Designing a nanobody against a Mov34/MPN/PAD-1 family protein

The target was a Mov34/MPN/PAD-1 family protein from Pseudomonadota, or possibly one domain of it: MNCSTQKTIGGCVVARTRIVIPPAIWLAGLTELHRRGGEPHESGAFLLGKSENGKSVVSRWVFYDELDPNAYSTGVCVLYAESFDRLWSLCRKAGLAVIADVHTHPGSPTQSHSDRTNPMVSTAGHTALIIPNFACGPYWRHKLGVYRYEGDHQWTNLSGWRARGLLKTGTFR

The starting binder was a nanobody of 113 residues: QVQLQESGGGLVQPGGSLRLSCAASGTDIELFSLGWYRQAPGKERELVASITVFDDTKYAESVEGRFTISRDNVKNTLYLQMNSLKPEDTAMYYCRDLSIISWGQGTQVTVSS

Modelled complex:
Amino acid sequence: MNCSTQKTIGGCVVARTRIVIPPAIWLAGLTELHRRGGEPHESGAFLLGKSENGKSVVSRWVFYDELDPNAYSTGVCVLYAESFDRLWSLCRKAGLAVIADVHTHPGSPTQSHSDRTNPMVSTAGHTALIIPNFACGPYWRHKLGVYRYEGDHQWTNLSGWRARGLLKTGTFR
Amino acid sequence: QVQLQESGGGLVQPGGSLRLSCAASGTDIELFSLGWYRQAPGKERELVASITVFDDTKYAESVEGRFTISRDNVKNTLYLQMNSLKPEDTAMYYCRDLSIISWGQGTQVTVSS
Repeated sequence: MNCSTQKTIGGCVVARTRIVIPPAIWLAGLTELHRRGGEPHESGAFLLGKSENGKSVVSRWVFYDELDPNAYSTGVCVLYAESFDRLWSLCRKAGLAVIADVHTHPGSPTQSHSDRTNPMVSTAGHTALIIPNFACGPYWRHKLGVYRYEGDHQWTNLSGWRARGLLKTGTFR
Repeated sequence: QVQLQESGGGLVQPGGSLRLSCAASGTDIELFSLGWYRQAPGKERELVASITVFDDTKYAESVEGRFTISRDNVKNTLYLQMNSLKPEDTAMYYCRDLSIISWGQGTQVTVSS
């Protein structure tokens, strides 16, 4: 799949896809999420990758504070149009698409009202992940919040054991 | 596949300067967010400086104003210019793609009178 197939203005988002995150990339990104937010505030990132045969393989993280140094200044993750222009420019240069977004919670990975009403990516079928406990290790990869945006602030909760068929993370040992 | 090789470390007196280099091969460094880390004996590795794909830089408080991260996309090389060096800067220094957990051999910086 390439972005020349009439994707929307502003970049290439891949929705309704199985997501594979290689173990080294997953662990590195979780470590960085914790370092960038610590325990005083949440942090977040976009996951970029390529799609082929109904599967999207994540190859890199783009952390929200890389797009906007003030992304966390309100205590929650906030990005504006300018930051998305930067994101789309990177996607075009690197030949990658947005596969998912990820952010941390202080405790439970349960989606909040603010999360539901303020999607980072508003494409129907987009996957959002929530990492519990400020991404503080040890990491429990099967304990993620996994949500699919359906449009109009509606979400499908895919968390728990069902996520293993839709999201494959670095659980290899 | 990106390969990164550190060099430029050495022994220097307090107040001196060094420039570390991180030569990249296998792809263009302009497509990656990169950083310099350091590890002193008995301590955990810490991020010292980073540069995003958009050329935004960040520094640890302990080195801000003294260290400068930069890259040369023509030479495909990341740099760390370290000025006003102090004994507490003594460490093994590593460059890394911020999205991958792997560490090379590093380059030793020793600051002593």

The site combined a target strand, Ser59 to Phe63, with helical residues including Ala28, Glu32, Glu66, Leu67, Arg86 and Leu90. The nanobody met it with its three binding loops, CDR1, CDR2 and CDR3, and with framework residue Tyr37. Residues are numbered sequentially along each chain, without an antibody numbering scheme.

All structures and binding effects described here were predicted by computation, and none was measured. A script chose each mutation and applied it to the best design so far, which also served as the comparison.

1. T52K ranked worse than the starting design. In CDR2, Thr52 had rested against target Glu66, and with lysine the nanobody could not be placed reliably. A positive charge beside a glutamate looks attractive, but the long side chain may have lacked room where threonine fitted.

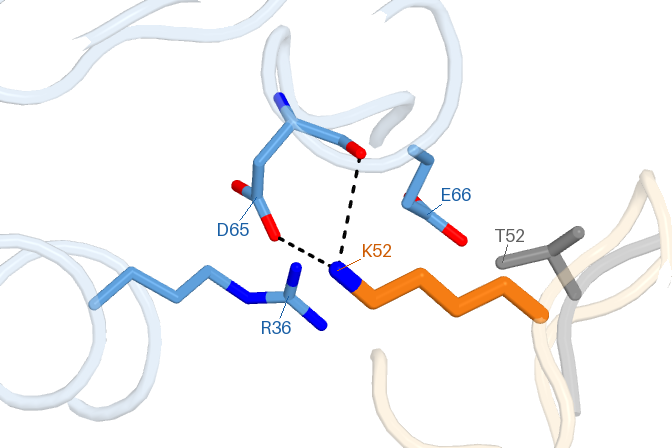
T52K near target Arg36, Asp65 and Glu66, with the old side chain in gray, the new one in orange and target residues in blue. Each close-up shows one of several predicted models, with close polar atoms joined by dashes; the description keeps to bonds found in a majority of the models.

2. S33R underperformed the starting design by a wide margin in silico. Ser33 of CDR1 had donated or shared a hydrogen bond with target Glu66, whereas the arginine variant had no dependable binding geometry. Arginine can pair with glutamate, but it was probably too large to replace a hydroxyl held close to the backbone.

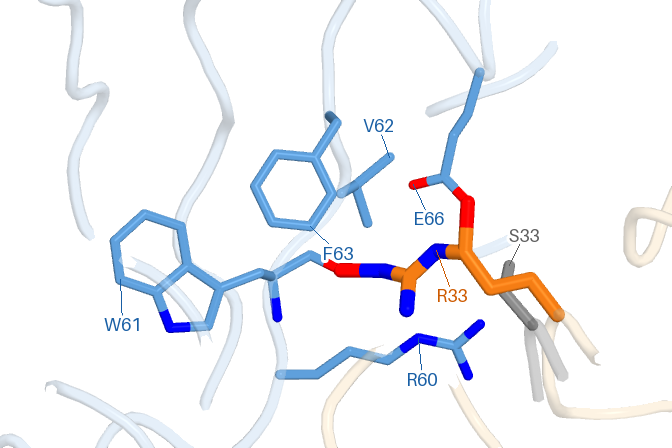
S33R with target Glu66 and the strand from Arg60 to Phe63.

3. F32H ranked better and became the best design so far. Phe32 in CDR1 had lain against target Arg60, which the smaller, more polar histidine only grazed. Elsewhere, binder Tyr37 gained a hydrogen bond to target Arg35, and the backbones of binder Ser99 and target Trp61 became hydrogen bonded. The benefit may therefore have come from letting the rest of the nanobody settle differently.

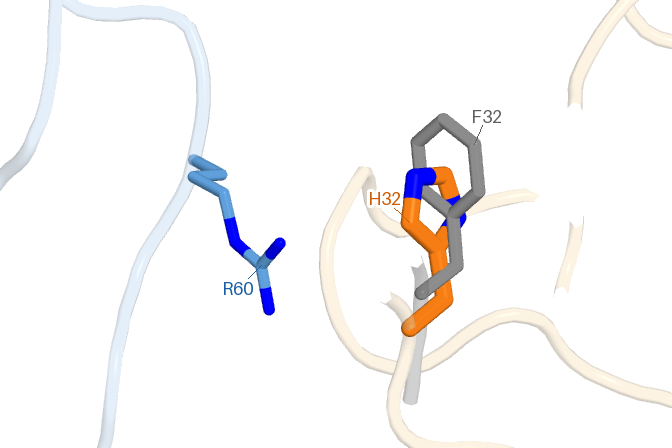
F32H beside target Arg60.

4. L31F ranked worse than the F32H design. Leu31 in CDR1 had hydrogen bonded through its backbone to target Arg60 while touching target Lys93 and Ala94. The modelled complex became uncertain with phenylalanine, whose rigid ring may have suited this helical surface less well despite being hydrophobic too.

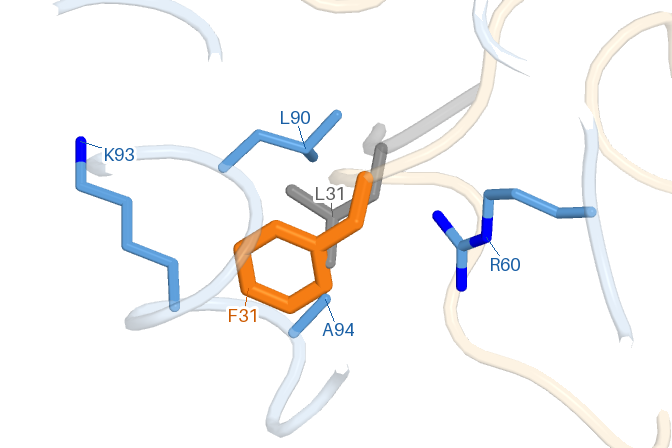
L31F among target Arg60, Leu90, Lys93 and Ala94.

5. With L31Y, the design ranked far worse than the best so far. No reliable arrangement replaced the leucine's contacts with target Arg60, Lys93 and Ala94. Together with L31F, this suggested that aromatic bulk fitted poorly here, with the tyrosine hydroxyl perhaps adding a cost of burial.

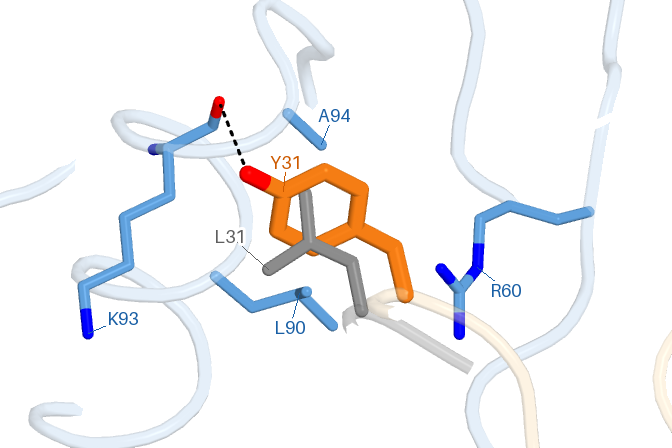
L31Y among target Arg60, Leu90, Lys93 and Ala94.

6. F54Y heavily underperformed the F32H design in silico. Phe54 of CDR2 had nestled against target Leu67 and Arg86, and adding a hydroxyl left the nanobody's placement in doubt. Leucine and the hydrocarbon stem of arginine offer a nonpolar surface, which may have had neither space nor a partner for that hydroxyl.

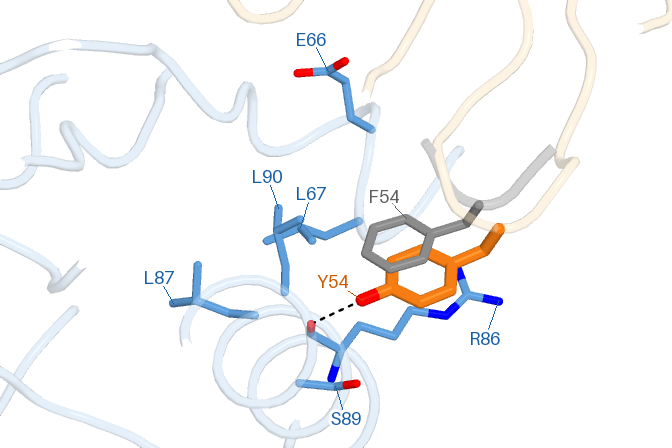
F54Y with target Leu67, Arg86, Leu87, Ser89 and Leu90.

7. F54H also ranked far worse than the F32H design. The prediction yielded no trustworthy complex to compare with phenylalanine's packing against target Leu67 and Arg86. Histidine is smaller and more polar, so an aromatic ring alone was apparently insufficient.

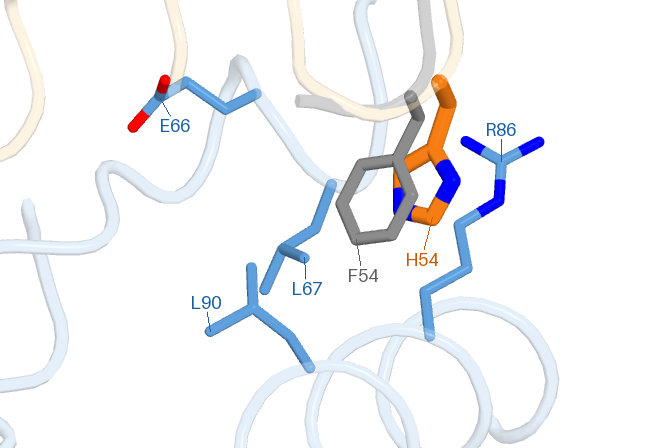
F54H with target Glu66, Leu67, Arg86 and Leu90.

8. S33N ranked far below the best design so far. It removed the serine that hydrogen bonded to target Glu66, and no convincing binding mode emerged. Asparagine can also form hydrogen bonds, so this result and S33R pointed to a need for serine's small size or short reach.

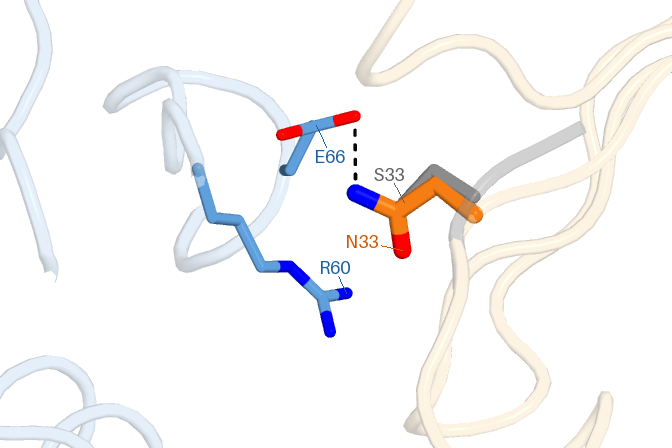
S33N near target Arg60 and Glu66.

9. K58R left the ranking about the same and was not kept. Lysine and arginine at this CDR2 position each formed a salt bridge with target Asp65, suggesting that either positive group could serve.

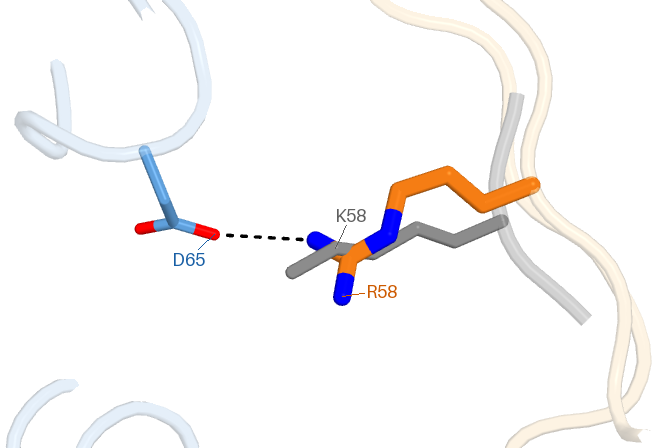
K58R beside target Asp65.

10. I101L outperformed the F32H design by a large margin in silico and was carried forward. Ile101 in CDR3 had contacted target Ala28, while leucine also reached target Gly29, Glu32 and Trp61. These isomers differ in where the side chain branches. Moving the branch away from the backbone probably gave a closer fit between the target's helix and strand.

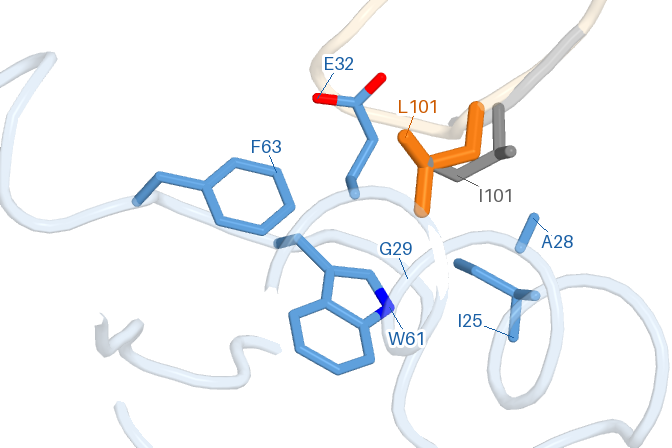
I101L with target Ala28, Gly29, Glu32 and Trp61.

11. S99E ranked far worse than the design carrying F32H and I101L. Ser99 in CDR3 had touched and hydrogen bonded to target Arg60, and its backbone had paired with that of target Trp61. The glutamate variant could not be positioned with confidence. Its length or charge may have disturbed this close approach to the strand, despite the nearby arginine.

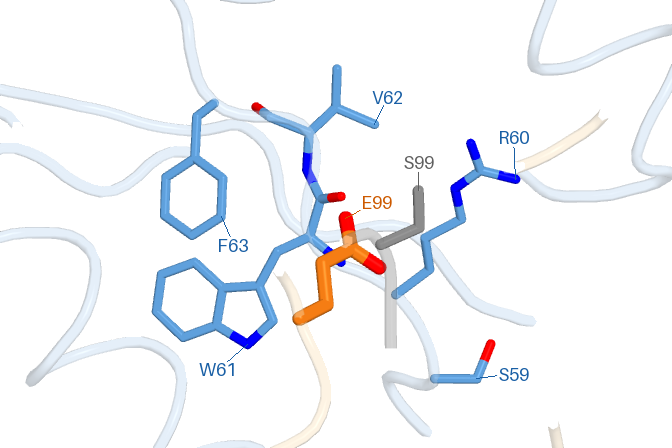
S99E laid onto the earlier design's pose, beside target Ser59 to Phe63.

12. F54V fell far behind the best design so far in silico. Valine retained contact with target Arg86 but no longer reached target Leu67. Binder Val53 also lost its packing against target Leu90, and binder Asp56 its salt bridge to target Arg86. New contacts from binder Leu31 to target Leu90 and binder Ser33 to target Glu66 evidently did not compensate. The phenyl ring seemed to support the seating of its CDR2 neighbours.

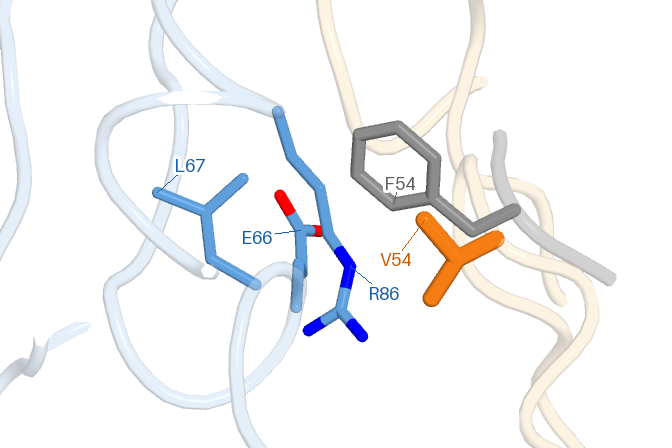
F54V with target Glu66, Leu67 and Arg86.

13. With I100F, the design ranked worse than the best so far. Ile100 in CDR3 had only brushed target Ile25 and Ser59, whereas phenylalanine leaned on target Arg60. However, the salt bridge from binder Lys58 to target Asp65 disappeared, as did the backbone hydrogen bond between binder Ser99 and target Trp61. The ring may have gained its contact by displacing more useful ones.

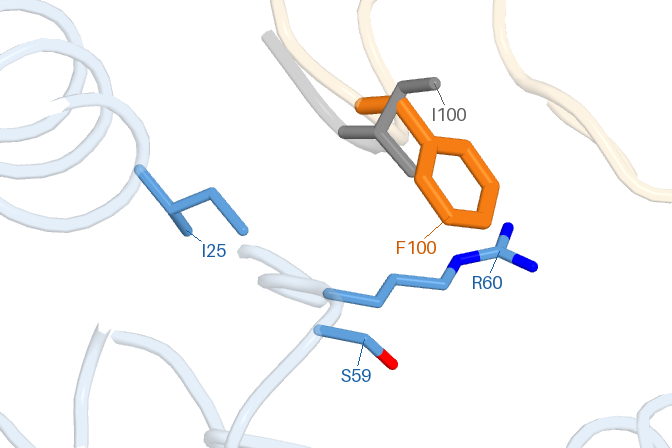
I100F near target Ile25, Ser59 and Arg60.

14. S99N ranked better and was retained alongside F32H and I101L. Asparagine preserved the packing against target Arg60 and the backbone pairing with target Trp61. It gave up serine's hydrogen bond to Arg60 but added bonds to the Trp61 backbone and target Glu66, while binder His32 now lay against Arg60 and hydrogen bonded to it. A neutral amide, shorter than glutamate and able both to donate and to accept hydrogen bonds, plausibly suited this polar junction.

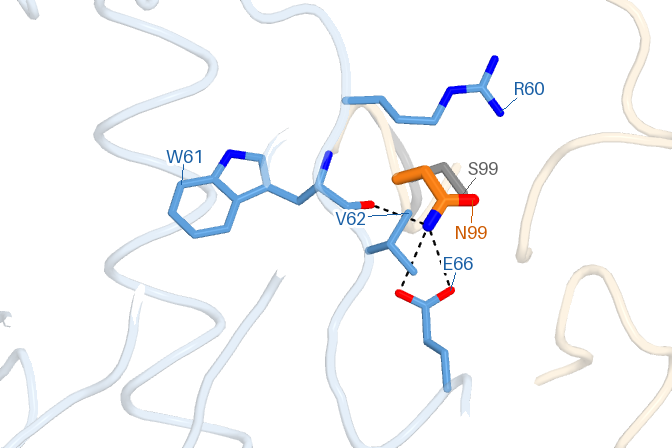
S99N with target Arg60, Trp61, Val62 and Glu66.

15. L101I, which restored the original CDR3 residue, underperformed the S99N design in silico. In this background both isomers touched target Ala28 and Trp61, so their own contacts did not explain the difference. Elsewhere, binder Tyr37 lost its hydrogen bond to target Glu32, and binder Arg96 came near the like charge of target Arg35. Branching at position 101 may thus have influenced how neighbouring residues met the helix.

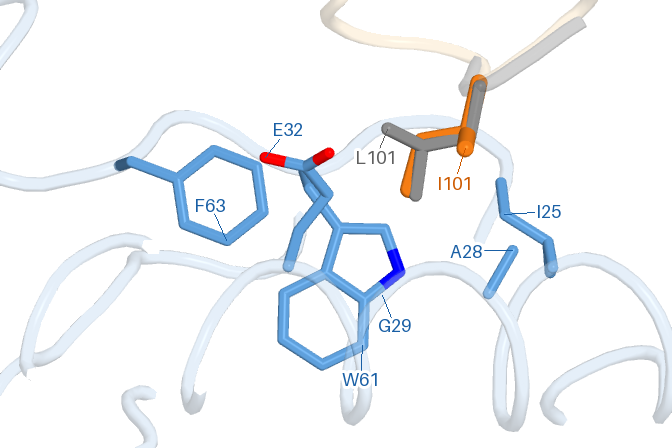
L101I with target Ala28, Gly29, Glu32 and Trp61.

The best design overall carried F32H, S99N and I101L. It ranked far better than the start, and its interface was predicted with confidence. Its sequence was: QVQLQESGGGLVQPGGSLRLSCAASGTDIELHSLGWYRQAPGKERELVASITVFDDTKYAESVEGRFTISRDNVKNTLYLQMNSLKPEDTAMYYCRDLNILSWGQGTQVTVSS

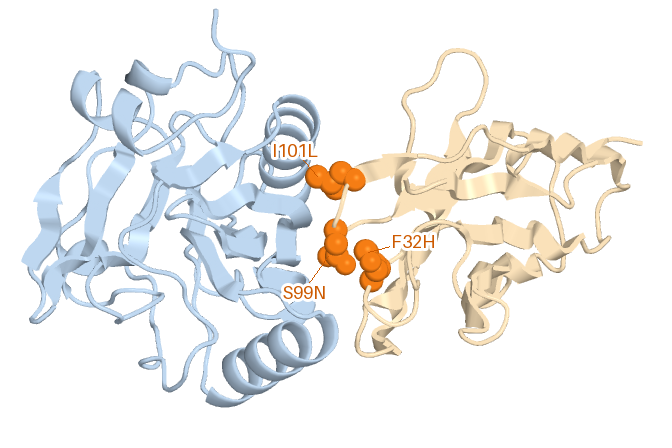
The final complex, with the target in pale blue, the binder in pale orange and the side chains that differ from the start as orange spheres.

For this target, the predictions favored a polar centre flanked by closely fitted hydrophobic residues. At the centre, binder His32 engaged target Arg60, a small Ser33 and a compact Thr52 met target Glu66, and the neutral Asn99 linked Glu66 with the backbone of target Trp61. On one flank, binder Leu31 covered target Lys93 and Ala94, binder Val53 met target Leu90, and the plain phenyl ring of binder Phe54 lay against target Leu67 and Arg86, with binder Asp56 pairing with that arginine. On the other, leucine was preferred to isoleucine at binder position 101, against target Ala28 and Trp61, while binder Tyr37 and Arg96 made polar contacts with target Glu32. Binder position 58 accepted lysine or arginine, although its salt bridge was absent from the final model.

The predictions disfavored the aromatic replacements tried at binder positions 31 and 100, longer side chains at 33 and 52, and smaller or more polar ones at 54. They also argued against adding a charge merely because an opposite one lay nearby, since T52K, S33R and S99E all ranked below the designs they came from.